How does a small helical protein hold on to a surface where greasy and charged groups lie side by side? The site considered here, on the putative regulatory protein BCG9842_A0044 from Bacillaceae, offers aromatic and aliphatic side chains on its strands, bordered by polar loops and charged helical residues. A binder has to cover the first kind while making up for any water it strips from the rest. All structures and binding changes described here are computed by a model, and none is measured.

The target sequence: MNNNIHFVDIGFSNYVDAGKILTVNRPDSSPIKRSLQHAKEAGRFLDLTQGKKTRSIITQSSNTGLIFTASAVQTSTIMNRIRETEVKQSKRMAGKLIEKSVEVGNQ

The starting binder, 84 residues long: PSELERQAAEVVRNIAAALNRQLRRLRRRGDEDGPAGRVWRRAAIELMPYVLPIIQAIPSARSRRYLLRLFRRQFGRVIAALRQ

Structure prediction before any mutation:
């Protein structure tokens, strides 16, 4: 698990914790439609579209269940942003490991 | 302020804004004590605890203190409505 939080922009500077994202879905998929209705009734739905057309539904883990977030950004764009964030995190962690090995070696 | 602090502040503001917009709509329609109001109360109960771990994960203690103050300001009306 990464020891640093990192964020993904899902439109209009609405950020989500990348480490909590489980799925990114098209809004028209049948399984997501049924789950979304239950999430709305349970209070686990967040509309971050700013009134624009929903182009993706993002599911996120929480201590009490799944949170569903509507975004106006296409699924492929969100997936690319997730990938970019993961690459940055991997480079950061590799740099930290190199720094730590230098510290140990200088002792 | 760090980029992580700015991004976390936007999370806090955006979730609080969504809950406050819904509360204002409920009050205008007189629906706060009905089924829509119960759904709103569930959302408030579920989404506030979602935000706090995000703040706690921010590395800077200075940033965490700022974000907790922001949280209290942004969710003040939500908390008050839950308590009545």
């Amino acid at each position: 698990m990464n020891n640093n939080i990192h964020f993904v922009d899902i439109g209009f500077s609405n950020y989500v914790d990348a480490g909590k994202i489980l799925t990114v879905n098209r809004p028209d998929s049948s399984p997501i439609k049924r789950s979304l209705q239950h999430a709305k009734e349970a209070g686990r739905f967040l509309d971050l579209t700013q009134g624009k057309k929903t182009r993706s539904i993002i599911t996120q883990s929480s201590n009490t269940g799944l949170i569903f977030t509507a975004s106006a950004v296409q699924t492929s764009t969100i997936m690319n942003r997730i990938r970019e964030t993961e690459v940055k995190q991997s480079k950061r962690m590799a740099g930290k490991l190199i720094e730590k090995s230098v510290e140990v070696g200088n002792q | 302020p760090s980029e992580l602090e700015r991004q976390a502040a936007e999370v806090v503001r955006n979730i609080a804004a969504a809950l406050n917009r819904q509360l204002r709509r409920l009050r205008r329609r007189g629906d706060e004590d009905g089924p829509a109001g119960r759904v709103w109360r569930r959302a408030a109960i579920e989404l506030m605890p979602y935000v706090l771990p995000i703040i706690q994960a921010i590395p800077s203690a200075r940033s965490r203190r700022y974000l907790l103050r922001l949280f209290r300001r942004q969710f003040g009306r939500v908390i008050a409505a839950l308590r009545q």

Each round makes a mutation in the working design, meaning the best binder so far, and compares the variant with it.

## Round 1: Ala57→Leu

Ala57, in the binder's second helix, rests against target Ile5. What happens when it grows into leucine?

The mutation is expected to hurt badly, and alanine stays. The model finds no reliable placement for the variant, perhaps because there is room beside Ile5 for a methyl group but little more.

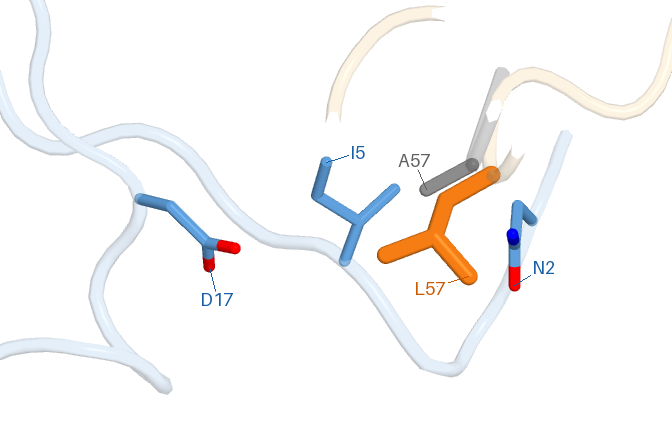
Ala57→Leu, with the old side chain in gray, the new one in orange, and target Asn2, Ile5 and Asp17 in blue. Here and below, any dashes link polar atoms that lie close in one sampled model; the description keeps to bonds found in a majority of the models.

## Round 2: Gln7→Leu

In the binder's first helix, Gln7 lies against target Phe7 and Tyr15. How does leucine fare beside these rings?

It is expected to hurt a great deal and is dropped. The binding arrangement becomes uncertain. Leucine is more hydrophobic, but its fork may fit poorly where glutamine's slender chain and flat amide can lie along a ring.

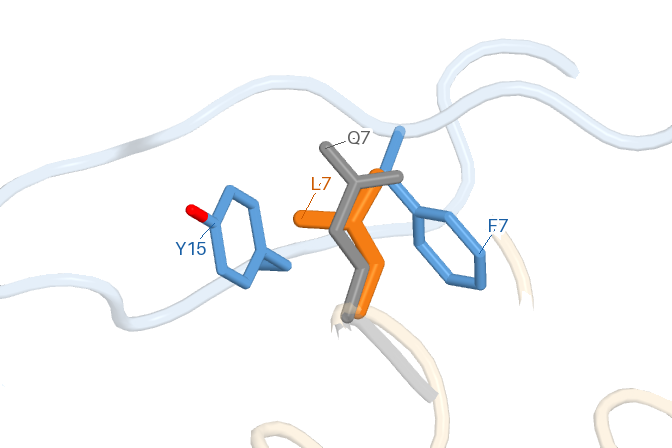
Gln7→Leu beside target Phe7 and Tyr15, with the variant laid onto the earlier design's pose.

## Round 3: Ala43→His

Binder Ala43, on the second helix, meets Gly43 in a target loop. What does a histidine ring do here?

We expect it to hurt, so the working design is unchanged. No convincing complex emerges. Glycine lets a neighbouring helix come very close, and a ring probably obstructs that approach.

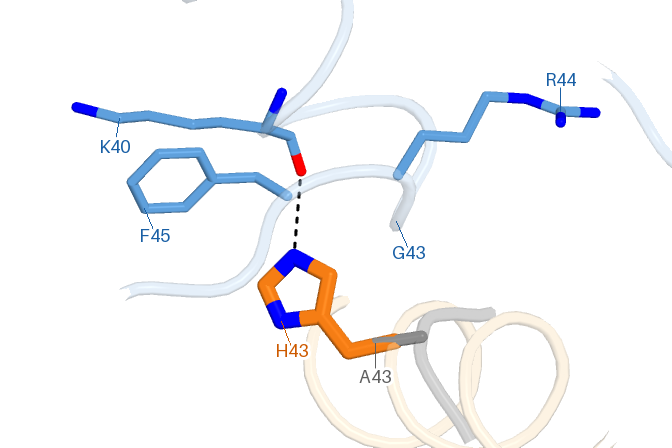
Ala43→His with target Lys40, Gly43, Arg44 and Phe45.

## Round 4: Glu10→His

Glu10, on the binder's first helix, leans on target Tyr15. What if histidine goes here?

This mutation is expected to help, and His10 joins the working design. It keeps the Tyr15 contact and also reaches target Ser13. A flat, largely neutral ring plausibly suits tyrosine better than a carboxylate does, while staying polar enough for the adjacent loop.

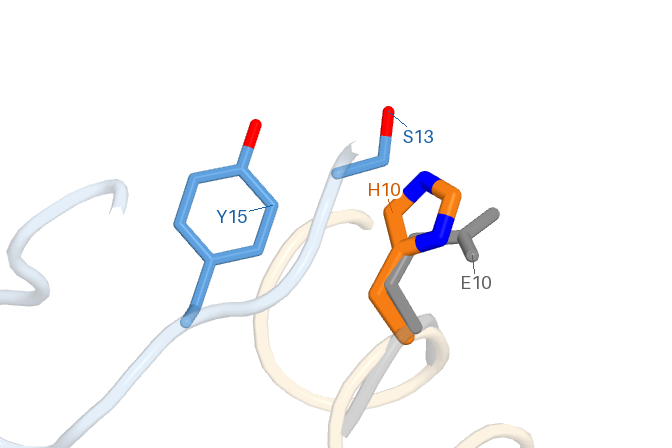
Glu10→His with target Ser13 and Tyr15.

## Round 5: Ile58→Val

Just past the second helix, binder loop residue Ile58 touches target Phe7. Does trimming it by one carbon, to valine, matter?

The trim is expected to hurt and is not kept. Val58 leaves Phe7 and only grazes target Ile5, while binder Glu46 loses its contact with target Gly43. Looser packing is a possible cause, though one substitution cannot show that the Phe7 contact is needed.

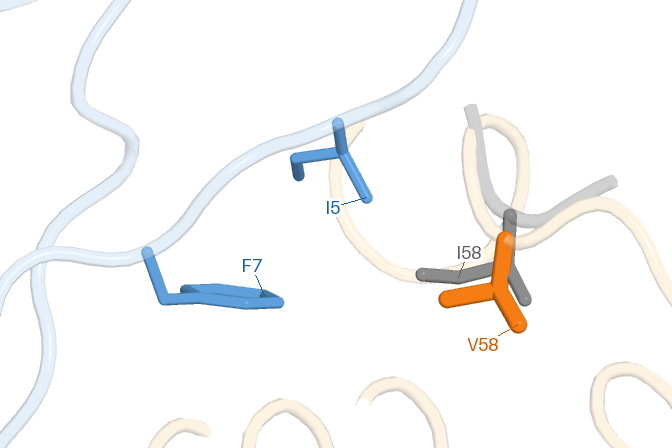
Ile58→Val with target Ile5 and Phe7.

## Round 6: Ala43→Asp

Return to binder Ala43, against target Gly43. How does aspartate, smaller than histidine and negatively charged, compare with alanine?

Aspartate is expected to hurt severely, and alanine remains. The binder again cannot be placed with confidence. Both replacements outsize alanine, suggesting a tight space, and aspartate may pay a further price for burying its charge.

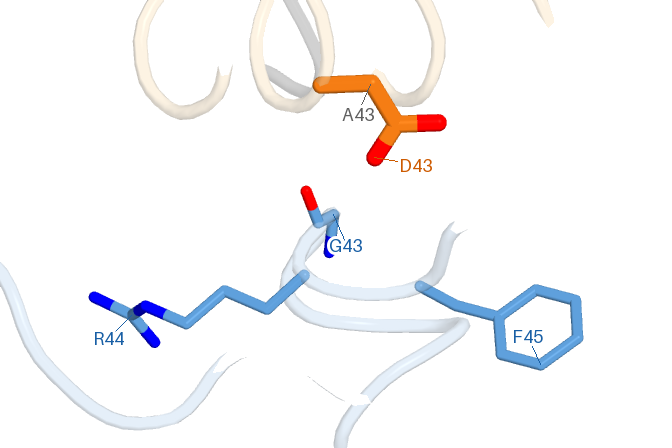
Ala43→Asp with target Gly43, Arg44 and Phe45.

## Round 7: Ala8→Ser

Ala8, in the binder's first helix, sets its methyl group on target Phe7. What comes of adding a hydroxyl to make serine?

Small as it is, the mutation is expected to hurt greatly, and it is discarded. There is no dependable structure to inspect. The hydroxyl may lose water without finding a partner, and serine also favors helices less than alanine does.

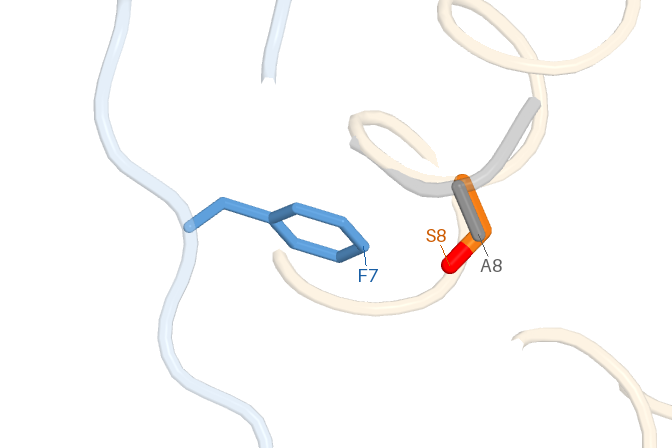
Ala8→Ser beside target Phe7.

## Round 8: Glu46→Asp

From the second helix, binder Glu46 contacts target Gly43 and Arg44, forms a salt bridge with that arginine, and hydrogen bonds to target Thr64. What does aspartate do, with the same charge on a shorter chain?

Shortening is expected to hurt badly, so glutamate stays. The model cannot settle on a bound arrangement. Negative charge alone seems insufficient, and the loss of reach or nonpolar surface may be responsible.

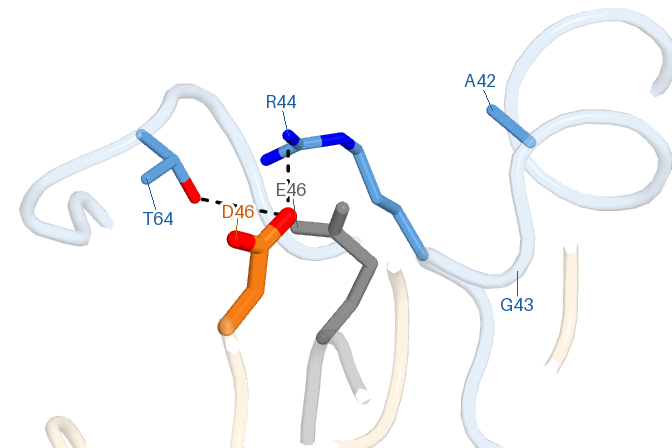
Glu46→Asp with target Ala42, Gly43, Arg44 and Thr64.

## Round 9: Pro53→Glu

Pro53, within the binder's second helix, just brushes target Asn63. What follows if it becomes glutamate?

Glutamate is expected to help and is carried forward alongside His10. It forms a salt bridge with target Lys20, lies against target Ser62 and Asn63, and hydrogen bonds to both the backbone and side chain of Asn63. These partners likely explain the gain, though removing a proline may also relax the helix.

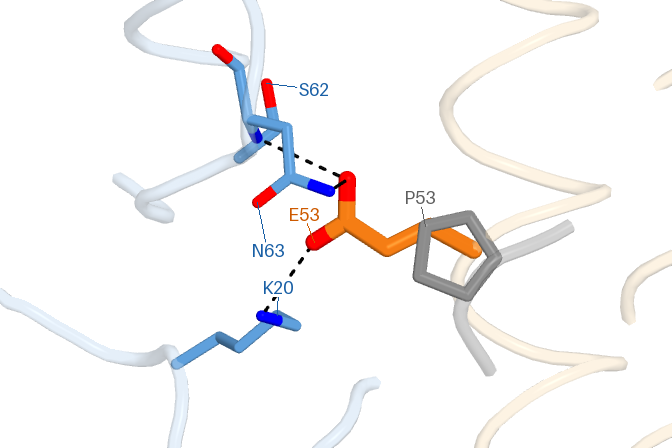
Pro53→Glu with target Lys20, Ser62 and Asn63.

## Round 10: Glu53→Val

Binder Glu53 now engages target Lys20, Ser62 and Asn63. How does valine do in its place?

The swap is expected to hurt heavily, and Glu53 is retained. Valine makes only glancing contact with Lys20 and Asn63. Like proline, it has no polar side chain, which suggests that glutamate offers more than simply the removal of proline.

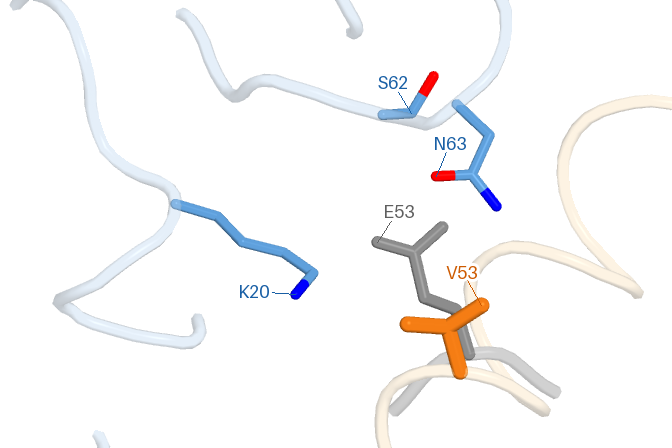
Glu53→Val with target Lys20, Ser62 and Asn63.

## Round 11: Arg42→Leu

Arg42, on the binder's second helix, hydrogen bonds to the backbone of target Glu41 and rests on target Ala42. What does leucine make of this spot?

It is expected neither to help nor to hurt appreciably, and the working design keeps arginine. Leucine gives up the hydrogen bond but still covers Ala42, so nonpolar contact may be enough here.

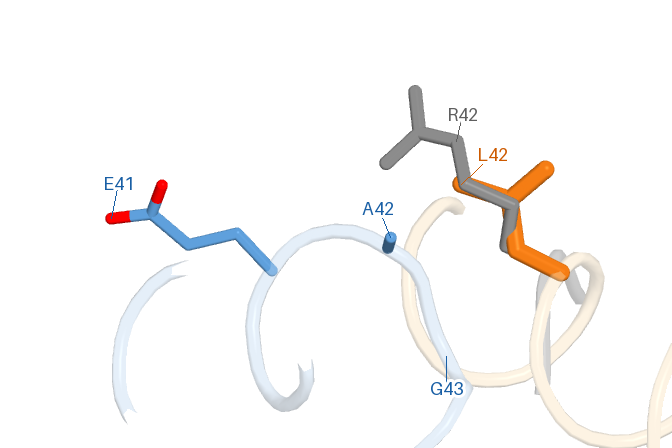
Arg42→Leu with target Glu41, Ala42 and Gly43.

## Round 12: Tyr50→His

Binder Tyr50, in the second helix, presses against target strand residues Gln60 and Ile67 and hydrogen bonds to Gln60. What changes with histidine's smaller ring?

Histidine is expected to hurt and is set aside. It keeps Ile67 but loses Gln60, although binder Val11 gains contact with target Phe7. Tyrosine's length and hydroxyl probably let it serve a greasy neighbour and a polar one together.

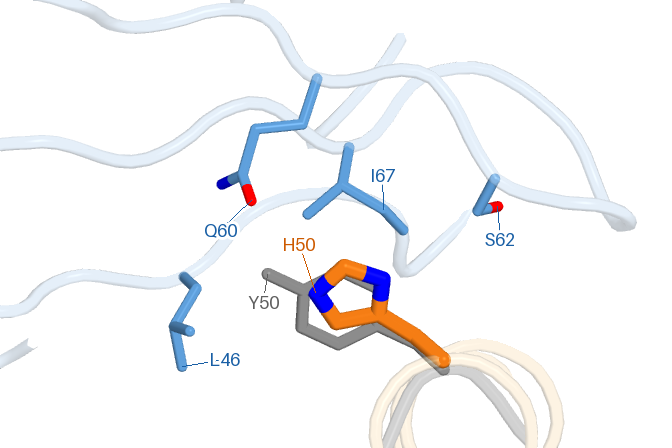
Tyr50→His with target Leu46, Gln60, Ser62 and Ile67.

## Round 13: Arg42→His

Consider binder Arg42 again, bonded to the backbone of target Glu41 and lying on target Ala42. What if it becomes histidine?

We expect this to hurt, and arginine holds its place. The ring only skims target Glu41, Ala42 and Gly43. Arginine and leucine both bring aliphatic carbons firmly against Ala42, and that may be what histidine lacks.

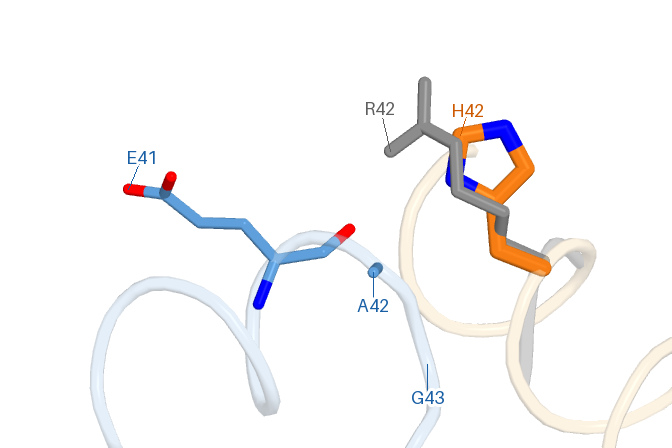
Arg42→His with target Glu41, Ala42 and Gly43.

## Round 14: Glu46→Ile

In the working design, binder Glu46 lies along target Arg44 and forms a salt bridge with it. What happens with uncharged isoleucine?

The mutation is expected to help greatly, and Ile46 is kept with His10 and Glu53. The salt bridge goes, but contact with Arg44 remains. Binder Val39 now meets target Glu41 and binder Pro49 meets target Thr64, while binder Leu47 loses target Leu46. Taken with aspartate's result, this suggests that the position rewards nonpolar bulk, perhaps against arginine's hydrocarbon stem. A salt bridge does not always repay the cost of shedding water.

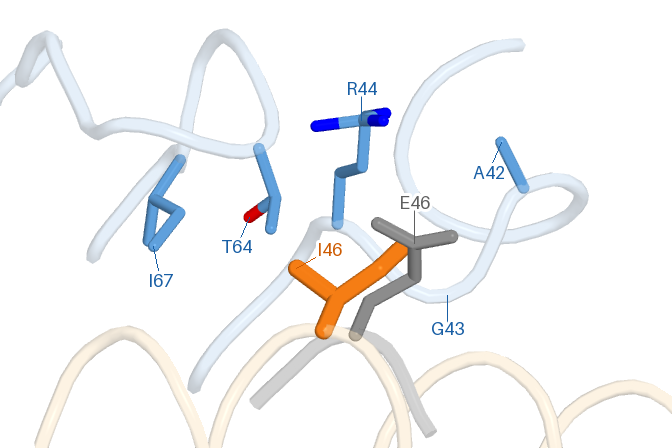
Glu46→Ile with target Ala42, Gly43, Arg44, Thr64 and Ile67.

## Round 15: Leu47→Ala

Next along the helix, binder Leu47 sits against target Ile67. What is the effect of cutting it back to alanine?

The cut is expected to hurt, so leucine stays. Alanine no longer reaches Ile67 and scarcely meets target Leu46, probably leaving a gap over this hydrophobic patch.

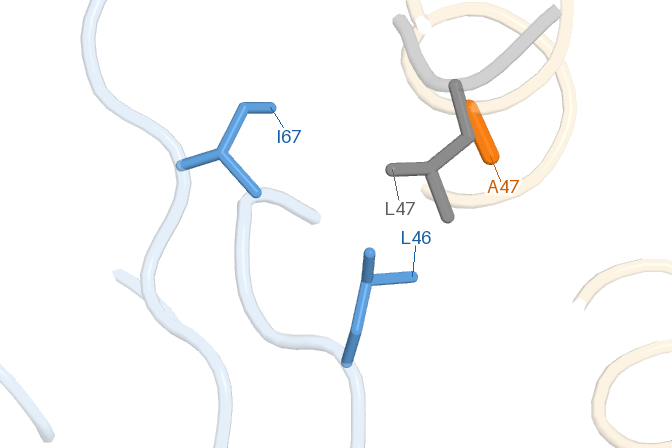
Leu47→Ala with target Leu46 and Ile67.

## Round 16: Pro59→Ser

Pro59, in the binder's loop, has only a faint contact with target Asn4. Does serine make a difference?

Serine is expected to hurt severely and is not adopted. It has no consistent target partner, and the binder shifts, separating its Pro49 from target Thr64 and its Ile58 from target Phe7. Proline's rigid ring may hold the loop in a shape that supports contacts elsewhere.

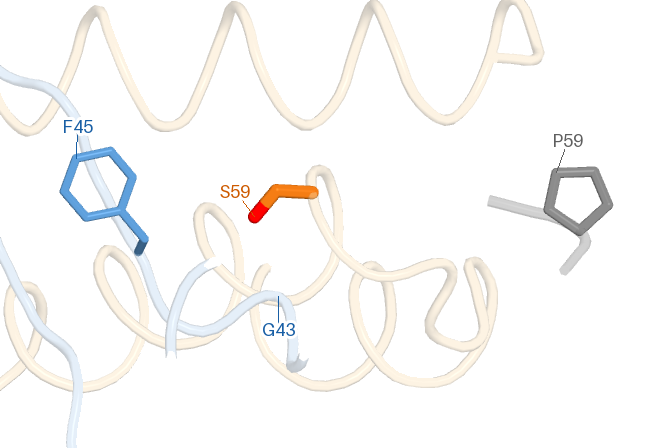
Pro59→Ser with target Gly43 and Phe45, the old binder laid onto the new pose.

## Round 17: Ile58→Ser

Binder Ile58 still touches target Phe7 from the loop. How does small, polar serine compare?

It is expected to leave binding about the same, and isoleucine remains. Ser58 makes no lasting target contact, while binder Tyr50 gains one with target Lys20. The contacts do not readily explain why serine is tolerated when valine, tried in an earlier working design, is not.

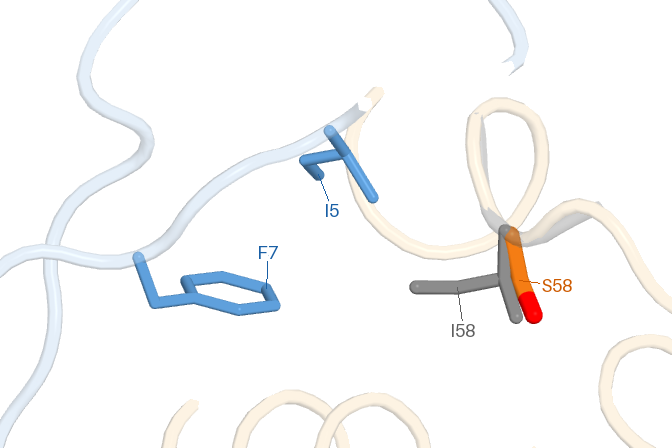
Ile58→Ser with target Ile5 and Phe7.

## The design and its target

The best design overall carries Glu10→His, Pro53→Glu and Glu46→Ile. It is predicted to bind far better than the starting binder, and its interface is modelled with confidence.

Its sequence: PSELERQAAHVVRNIAAALNRQLRRLRRRGDEDGPAGRVWRRAAIILMPYVLEIIQAIPSARSRRYLLRLFRRQFGRVIAALRQ

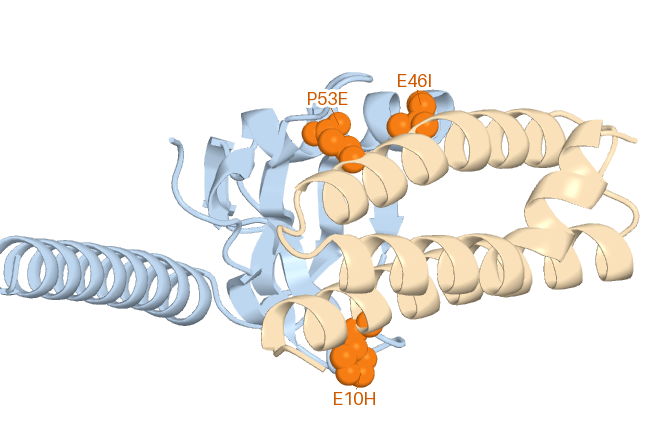
The whole final complex, with the target in pale blue, the binder in pale orange, and side chains that differ from the start as orange spheres.

So what does this target want? Around its Phe7 and Tyr15, the predictions favor a closely fitted first helix, with glutamine over leucine at binder position 7, alanine over serine at 8, and histidine over glutamate at 10. Binder Leu4, Val11, Asn14, Ile15 and Ile54 also line the interface, though their alternatives are untested.

On the binder's second helix, the predictions favor small alanines at 43 and 57, nonpolar bulk at 46 against target Arg44, and leucine at 47 over target Ile67. Arginine or leucine serves at 42. Polar groups are favored where they reach specific partners: binder Tyr50 to target Gln60, and binder Glu53 to target Lys20 and Asn63. In the binder's loop, proline is preferred at 59, while 58 follows no simple size rule.

The predictions argue against crowding the alanine positions, shortening the side chains at 46, 47 or 50, putting histidine at 42, or trading the carboxylate at 53 for a nonpolar group. They favor added hydrophobicity only where its shape suits the surface opposite.